User: My target is an F-box domain-containing protein from Chloropicon roscoffensis: MVSTKRRRRGKGTDTEPALVKALRQENEELREESARSREEIEGLKLRIAKLEAECKTSQEDEKEVKLPTEVWAIIAGKLDENDVCSFALVSKQLREAQVLAGRKLVTRPCSRFGYSVNFFTEDWCAYWSRKFNVHHTDPEVIKRVLYVAAYKGYLEVFKKYWSQGPQEKLSKLWDENTCHWAAYGGHLEVIKWLRAKGCPWGEVTSRSAALGGHLEVLQWMRAQDPPCPWTSDVCYRAASEGHLDILRWARSQGCPWNEEVTCAAAKGGHLKVLNWLIKEGCPYDKSKCRGAAVRGGECARKVLEWLDD

My starting design is a 70-residue minibinder: SINFGIDLSPDAHPGHDTLFKMMALIVVAGPDYPKLAKDAEKALNAWFKDGDDDSKKKLLEAVKKLQDAA

The predicted pose of the binder on its target:
């Protein structure tokens, strides 16, 4: 599936598996191609129609779709980059189909341009909530799916698990780590929902919001009664990650600072933050900041150059 | 074989993309390698708690073991 999934991807009323969506895309692309073997195309249309019928016969009875690996390979060849990893994770057969199709599990180098691929779409996470349901699945597996959903902000995935009852089982599906992943991802609505369901939070939750660069989330958490606890590490984390807006706000709230904060900005390569800290009177030792910039490696090169000028 | 392109060098600075890829690997490889996945998850959550050079080293080591097994 190309990135133009018509902005309808992940809509909450869509109960269709992502595999069915992938089959529909395949059918559309086959219709747009030139007239290849009509027999092959008609065979695929029949298989797709059967799968669609099986999908629509049960919202309460989700059954595994059985197709030959060669058909799955055709489907895998037509997948959007964002779906390839999730497709390959469903089963060994689909992993083989992904390989047979010549599709790589997408990797993008970490770079200053911030290339990204959404490996775990909301549709795929919703599909997994049915496959890895609370009745037949090790809670540790479900917790990890929920960490993904928390980081990505997929609130409907949490609601789908919540609907599977009973409530005493469900309260064990999230923990303080679930909240801190949501905070790191910047997803306030997920945090609100989790808190309403009794999910614990603490100092790690506050610093994760700071680490993730999410000022609005941190402000909301501090405005609660009782407030989400925090420590001076909020300033340290904001500086280490270059989140000047959080650093300014946390300082306005009395967050203490010391040489570790300037060193954190230097190690992280955040020259604007470092300059602001020095201007505002944060304790600063040029030699210590230079040492921190060296430990920061390539990402701190511009800070190191600035310090050596 | 699974290759998320995770930067495991000792001087890596784990940002959003790297930390998400580490968690994604834990989810993907967890059913097949439960002990390695548990070790990596523990190290990842400890990174959020401590965030120092020692916790980073332990995280990179745990993730490397899991990635190599997968």
């Amino acid at each position: 599936m190309v990135s133009t999934k018509r902005r309808r991807r992940g809509k909450g009323t869509d109960t269709e598996p992502a595999l069915v969506k992938a089959l529909r895309q395949e059918n559309e692309e086959l219709r747009e191609e030139s007239a290849r073997s009509r027999e092959e195309i008609e065979g695929l249309k029949l298989r797709i129609a059967k799968l669609e019928a099986e999908c629509k016969t049960s919202q309460e009875d989700e059954k595994e779709v059985k197709l030959p690996t060669e058909v799955w390979a055709i489907i895998a060849g037509k997948l959007d980059e964002n779906d390839v990893c999730s497709f390959a994770l469903v089963s060994k057969q689909l992993r083989e189909a992904q390989v047979l199709a010549g599709r790589k599990l997408v990797t993008r180098p970490c770079s200053r341009f911030g290339y990204s691929v959404n490996f775990f779409t909301e549709d795929w996470c919703a599909y997994w909530s049915r496959k890895f349901n609370v009745h037949h699945t090790d809670p540790e597996v479900i917790k990890r799916v929920l960490y993904v959903a928390a980081y990505k902000g997929y609130l409907e995935v949490f609601k789908k698990y919540w609907s599977q009852g009973p409530q005493e089982k469900l309260s064990k599906l999230w923990d303080e780590n679930t909240c801190h992943w949501a905070a790191y991802g910047g997803h306030l609505e997920v945090i609100k929902w989790l808190r309403a369901k009794g999910c614990p939070w603490g100092e790690v939750t506050s610093r994760s919001a700071a680490l993730g660069g999410h000022l609005e989330v941190l402000q909301w958490m501090r405005a609660q009664d009782p407030p989400c606890p925090w420590t001076s590490d909020v300033c340290y984390r904001a500086a280490s990650e270059g989140h000047l807006d959080i650093l300014r706000w946390a300082r306005s709230q009395g967050c203490p600072w010391n040489e570790e904060v300037t060193c954190a900005a230097a190690k992280g390569g955040h020259l604007k933050v470092l300059n602001w800290l020095i201007k505002e009177g944060c304790p600063y030792d040029k030699s210590k900041c230079r040492g921190a910039a060296v430990r920061g490696g390539e990402c701190a090169r511009k800070v190191l150059e600035w310090l050596d000028d | 074989s699974i290759n998320f392109g995770i930067d495991l060098s000792p001087d890596a600075h784990p940002g959003h993309d790297t930390l998400f890829k580490m968690m994604a690997l834990i989810v993907v490889a967890g059913p097949d390698y439960p002990k390695l996945a548990k070790d990596a998850e523990k190290a990842l959550n400890a990174w959020f708690k401590d965030g120092d050079d020692d916790s980073k080293k332990k995280l990179l080591e745990a993730v490397k073991k899991l990635q190599d097994a997968a």

Where does it sit?

Reply: On a mostly helical target surface, where aromatics such as Phe120, Trp181 and Tyr184 mix with charged residues such as Arg144 and Glu241. Every structure and effect on binding here is a computational prediction, not a measurement.

User: Binder Phe20 and Ala24 touch target Phe120, binder Ile26 meets target Arg144, and binder Phe48 lies against target Trp181. Should I expect F20Y/A24V/I26G/F48I to leave binding intact, or change it?

Reply: Predicted binding changes greatly for the worse, with no reliable placement of the binder. Glycine may loosen the first helix, and isoleucine removes an aromatic ring, but no single edit can be blamed.

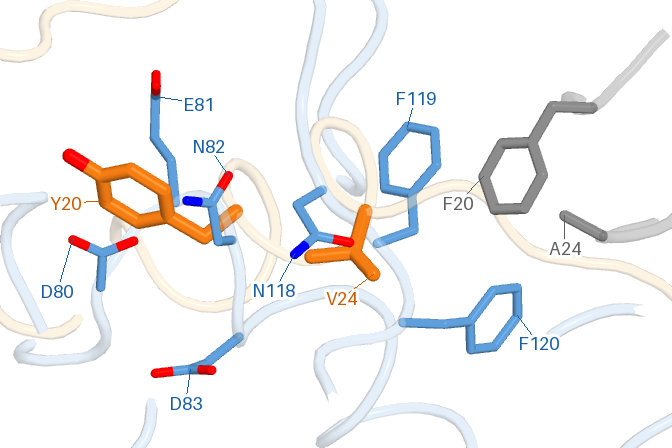
F20Y/A24V overlaid on the earlier pose, with old side chains gray, new ones orange, and target residues, including Phe119 and Phe120, blue. Only one of the repeated predictions is pictured each time, with dashes for its possible hydrogen bonds; the discussion ignores those that don't recur across predictions.

User: Binder Lys35, in the second helix, has no lasting target contact. How does the K35D mutant bind compared with the running best?

Reply: It is predicted to bind more weakly, and its position is uncertain. The contacts don't explain why.

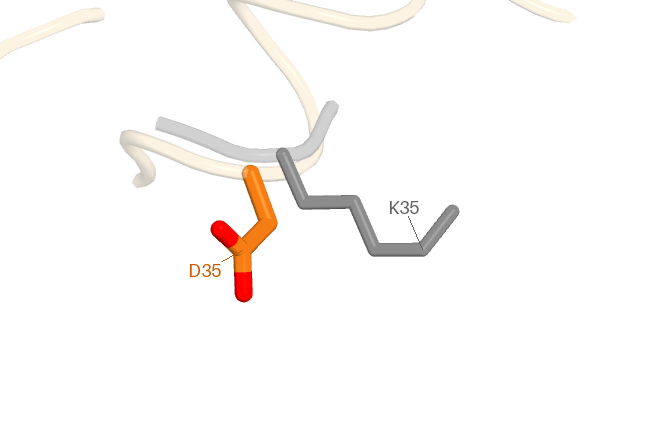
K35D, with no target residue near enough to draw.

User: Binder Leu44, in the same helix, rests on target Trp181. Does L44K gain or lose affinity?

Reply: It loses a great deal of predicted affinity, leaving no trustworthy pose. A charged amine is probably costly where leucine covered an aromatic surface.

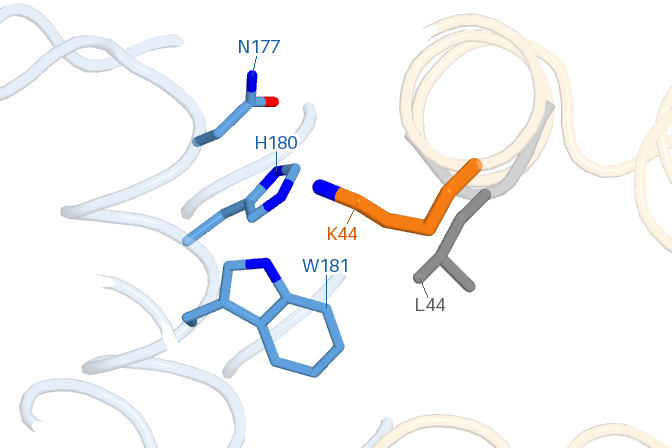
L44K beside target Asn177, His180 and Trp181.

User: Binder Lys21 grazes target Arg108, and binder Lys49 contacts target Val204 and Arg207. Does changing them along with binder Ile26 and Phe48, as K21Y/I26V/F48Y/K49Q, make the association less stable?

Reply: Yes, the modelled association is far less stable, with no dependable arrangement. Tyrosine's hydroxyl might fit poorly near target Trp181 and Leu211, though the edits cannot be separated.

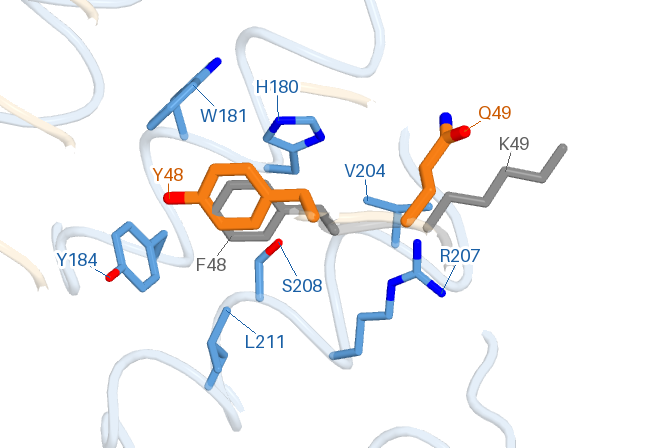
F48Y/K49Q among target Trp181, Tyr184, Val204 and Arg207.

User: Binder Pro14, in the loop before the first helix, has no regular target partner. Is P14L a gain-of-affinity edit?

Reply: Yes, predicted affinity improves greatly, making this the running best. The leucine only brushes target Tyr184, so replacing rigid proline may instead help by letting the loop settle.

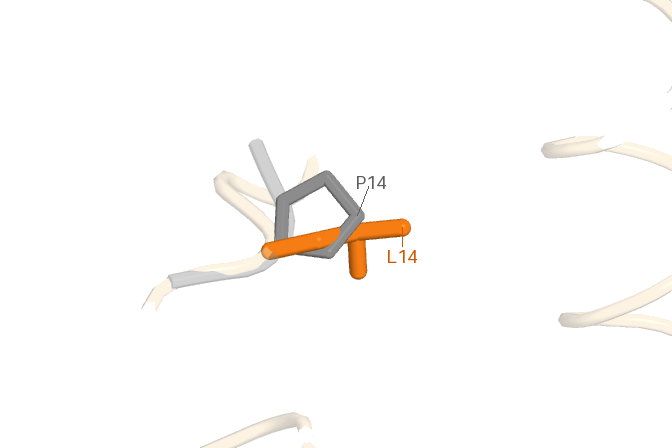
P14L, with no target residue close enough to show.

User: Should I expect L44F, replacing the binder leucine on target Trp181, to leave binding intact?

Reply: No, computed binding is much worse, and the pose is unresolved. Since lysine also fares badly, this spot seems to need leucine's size and shape as well as its hydrophobicity.

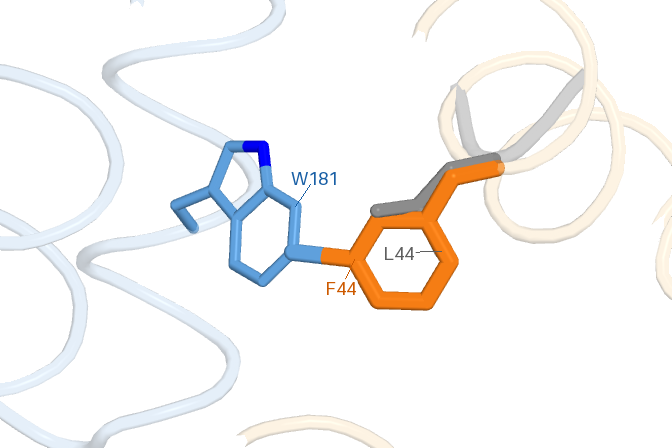
L44F next to target Trp181.

User: Binder Phe48 nestles among target His180, Trp181, Tyr184 and Leu211. How does the F48N mutant compare with the running best?

Reply: It is expected to bind far more weakly and cannot be placed with confidence. Small, polar asparagine probably leaves this largely aromatic pocket unfilled.

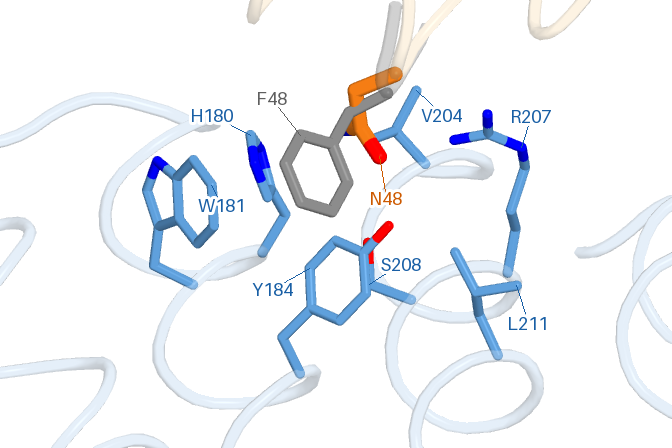
F48N amid target His180, Trp181, Tyr184 and Leu211.

User: Binder Asn45, in the second helix, touches target Asn177. Does N45S gain or lose affinity?

Reply: It loses predicted affinity heavily, and no clear pose emerges. Serine may be too short to keep that contact, although this hardly explains so large a drop.

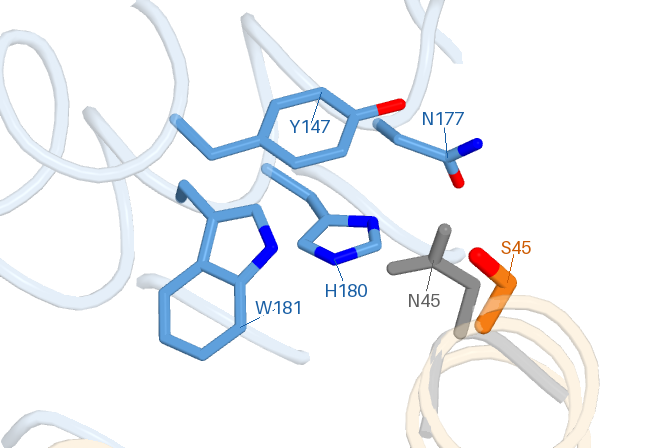
N45S overlaid on the earlier pose, near target Asn177, His180 and Trp181.

User: The backbone of binder Gly51, in a loop, hydrogen-bonds to target Arg237. Does G51R destabilize the association?

Reply: Yes, severely, by prediction. The arginine leans on target Leu211 and Arg237, and contacts form elsewhere, but binder His13 loses its hydrogen bond to target Glu241, and binder His16 loses those to target Tyr184 and Gly212. Replacing flexible glycine may reshape the loop and shift the binder.

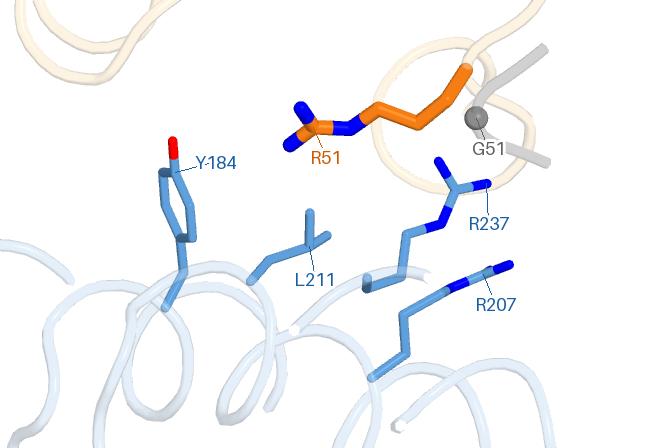
G51R near target Leu211 and Arg237.

User: Binder His16, in the first helix, hydrogen-bonds to target Tyr151, Tyr184 and Gly212. Does H16V raise affinity?

Reply: No, it sharply reduces predicted affinity and leaves the placement in doubt. Valine's side chain cannot form hydrogen bonds, which likely costs the links to target Tyr151 and the Gly212 backbone.

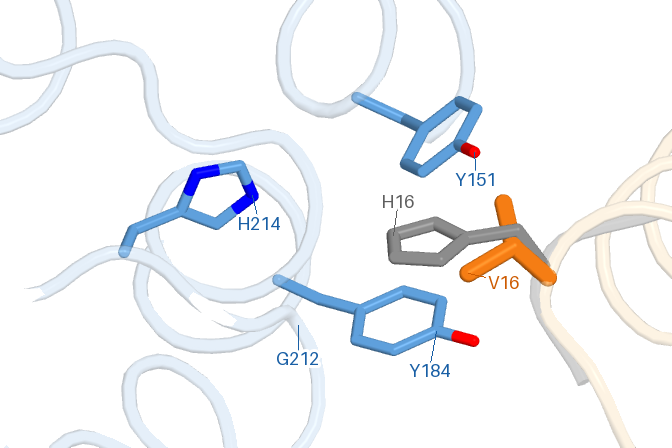
H16V overlaid on the earlier pose, with target Tyr151, Tyr184 and Gly212.

User: Binder Met23, also in the first helix, lies against target Tyr147 and Trp181. Should I expect M23L to change binding?

Reply: Yes, predicted binding changes for the better, and M23L joins P14L in the running best. Leucine keeps both partners and adds target Val148. Its compact, branched shape probably fits more snugly, despite losses elsewhere that include a salt bridge from binder Asp32 to target Arg95.

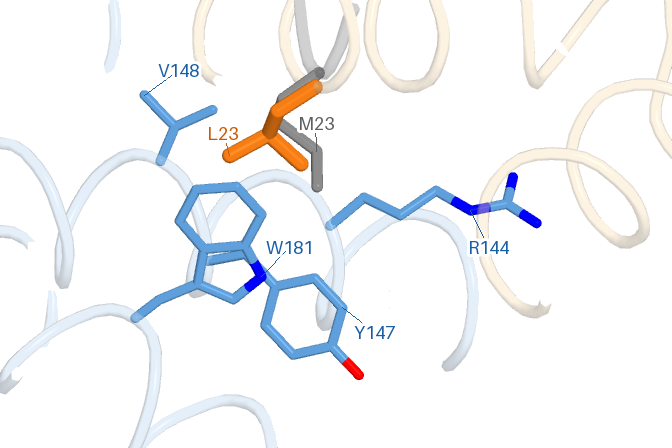
M23L among target Tyr147, Val148 and Trp181.

User: Binder Asp50 skims target Arg237, while binder Leu8, Lys35 and Val63 make no consistent target contact. How does L8F/K35D/D50K/V63A bind compared with the running best?

Reply: It is predicted to bind more tightly, so all four edits carry forward. The backbone of binder Lys50 hydrogen-bonds to target Arg237, while the other three still lack steady partners. Some contacts elsewhere lapse, but binder Phe4 and Ala24 reach target Val117, suggesting a subtle reseating. No edit earns individual credit, and K35D alone was unfavorable in the starting design.

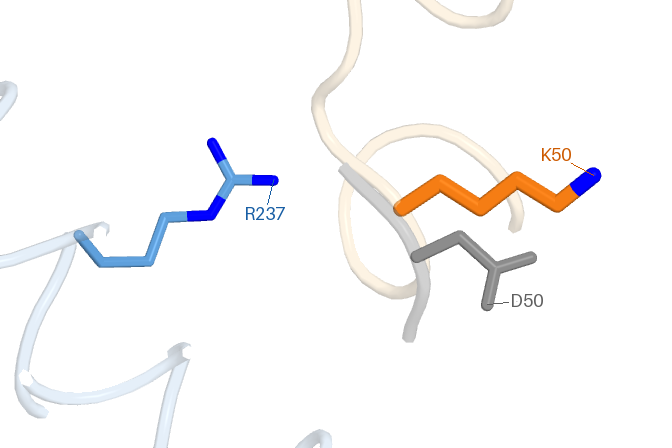
D50K beside target Arg237.

User: Binder Ser1 and Gly5 lightly touch target Val106 and Tyr115, respectively. Binder His13 hydrogen-bonds to target Glu241, and binder Val27 meets target Phe120 and Arg144. Does S1I/G5W/H13R/V27D gain or lose affinity?

Reply: It loses much of its computed affinity, with no convincing pose. Aspartate may be unwelcome in valine's largely hydrophobic surroundings, despite the nearby target arginine, but the other edits could also contribute.

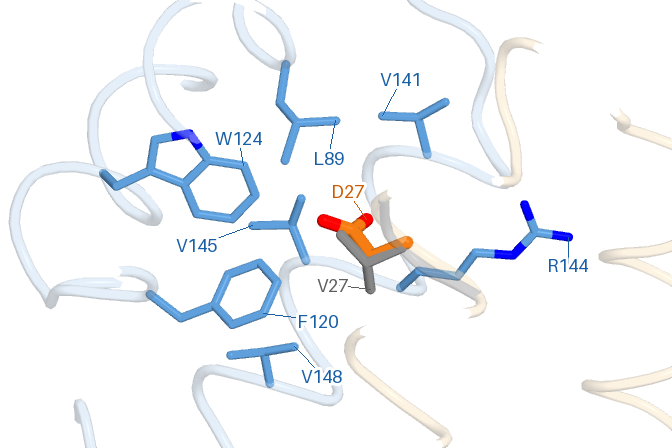
V27D overlaid on the earlier pose, near target Leu89, Phe120 and Arg144.

User: Binder Leu19, in the first helix, sits against target Tyr184. Does L19F make the association less stable?

Reply: Yes, it is predicted to be less stable. Phenylalanine keeps that contact and adds target Trp181, but binder Phe4 and Ala24 leave target Val117, and binder Phe20 leaves target Val148. The larger ring may nudge the helix out of position.

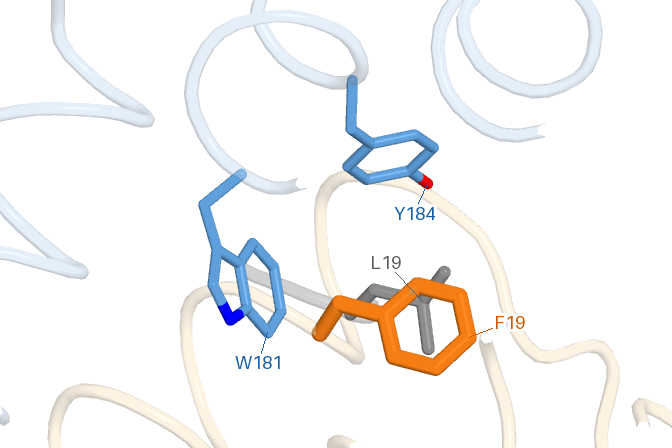
L19F against target Trp181 and Tyr184.

User: Binder Asn3 touches target Tyr115, binder Ala24 meets target Val117 and Phe120, and binder His16 and Phe48 retain their hydrogen bonds and pocket, respectively. Is N3D/H16P/A24M/F48L a gain-of-affinity combination?

Reply: No, predicted affinity falls steeply. Binder Asp3 forms backbone hydrogen bonds with target Leu105 and Thr107, and binder Met24 contacts target Phe119, Phe120 and Val148. However, proline loses histidine's hydrogen bonds, and binder Leu48 misses target Tyr184 and Leu211. Those losses plausibly dominate, given H16V and F48N, though neither is isolated here.

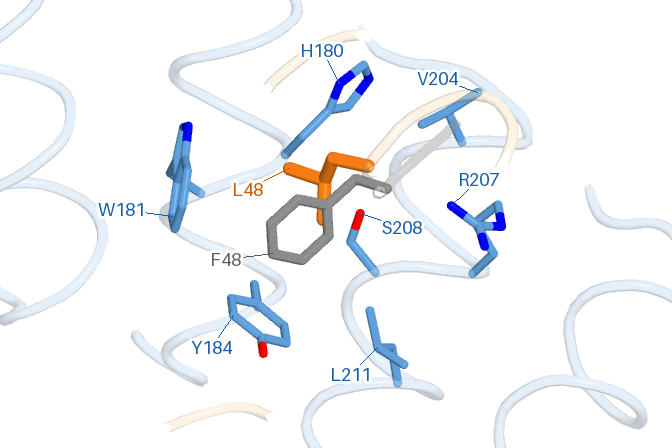
F48L with target His180, Trp181, Tyr184 and Leu211.

User: Which design is best overall?

Reply: The one carrying L8F/P14L/M23L/K35D/D50K/V63A, which has a confidently modelled interface and is predicted to bind far better than the start.

Its sequence is: SINFGIDFSPDAHLGHDTLFKMLALIVVAGPDYPDLAKDAEKALNAWFKKGDDDSKKKLLEAAKKLQDAA

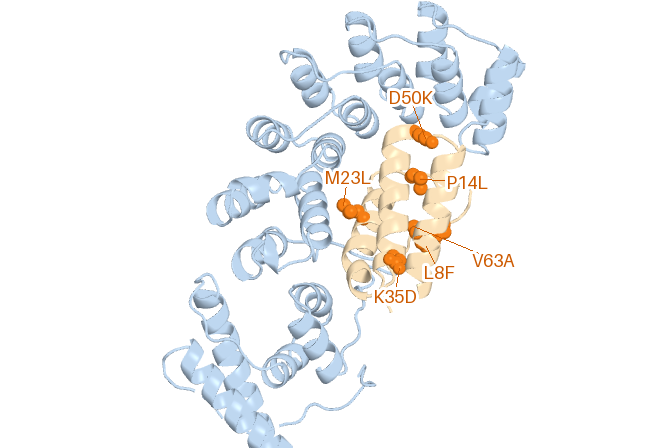
The final complex, with the target pale blue, the binder pale orange, and side chains that differ from the start as orange spheres.

User: What does this target want from a binder?

Reply: The predictions favor closely fitted hydrophobic side chains around target Tyr147, Trp181 and Tyr184: leucines at binder positions 19, 23 and 44, and phenylalanine at 48. Binder Phe20, Ala24, Val27 and Val28 cover the patch around target Phe120, though none is edited alone.

They also favor binder His16 for its hydrogen bonds, Asn45 over serine, and, in the binder's loops, Leu14 over proline and Gly51 over arginine. The model adds polar links from binder His13, Glu41 and Asp53 to target Glu241, Arg144 and Lys267, respectively.

In the binder, they disfavor lysine at 44, bulky rings at 19 or 44, a small polar residue at 48, and a side chain unable to hydrogen-bond at 16. New contacts appear to be a poor bargain when they cost the hydrogen bonds of binder His13 and His16.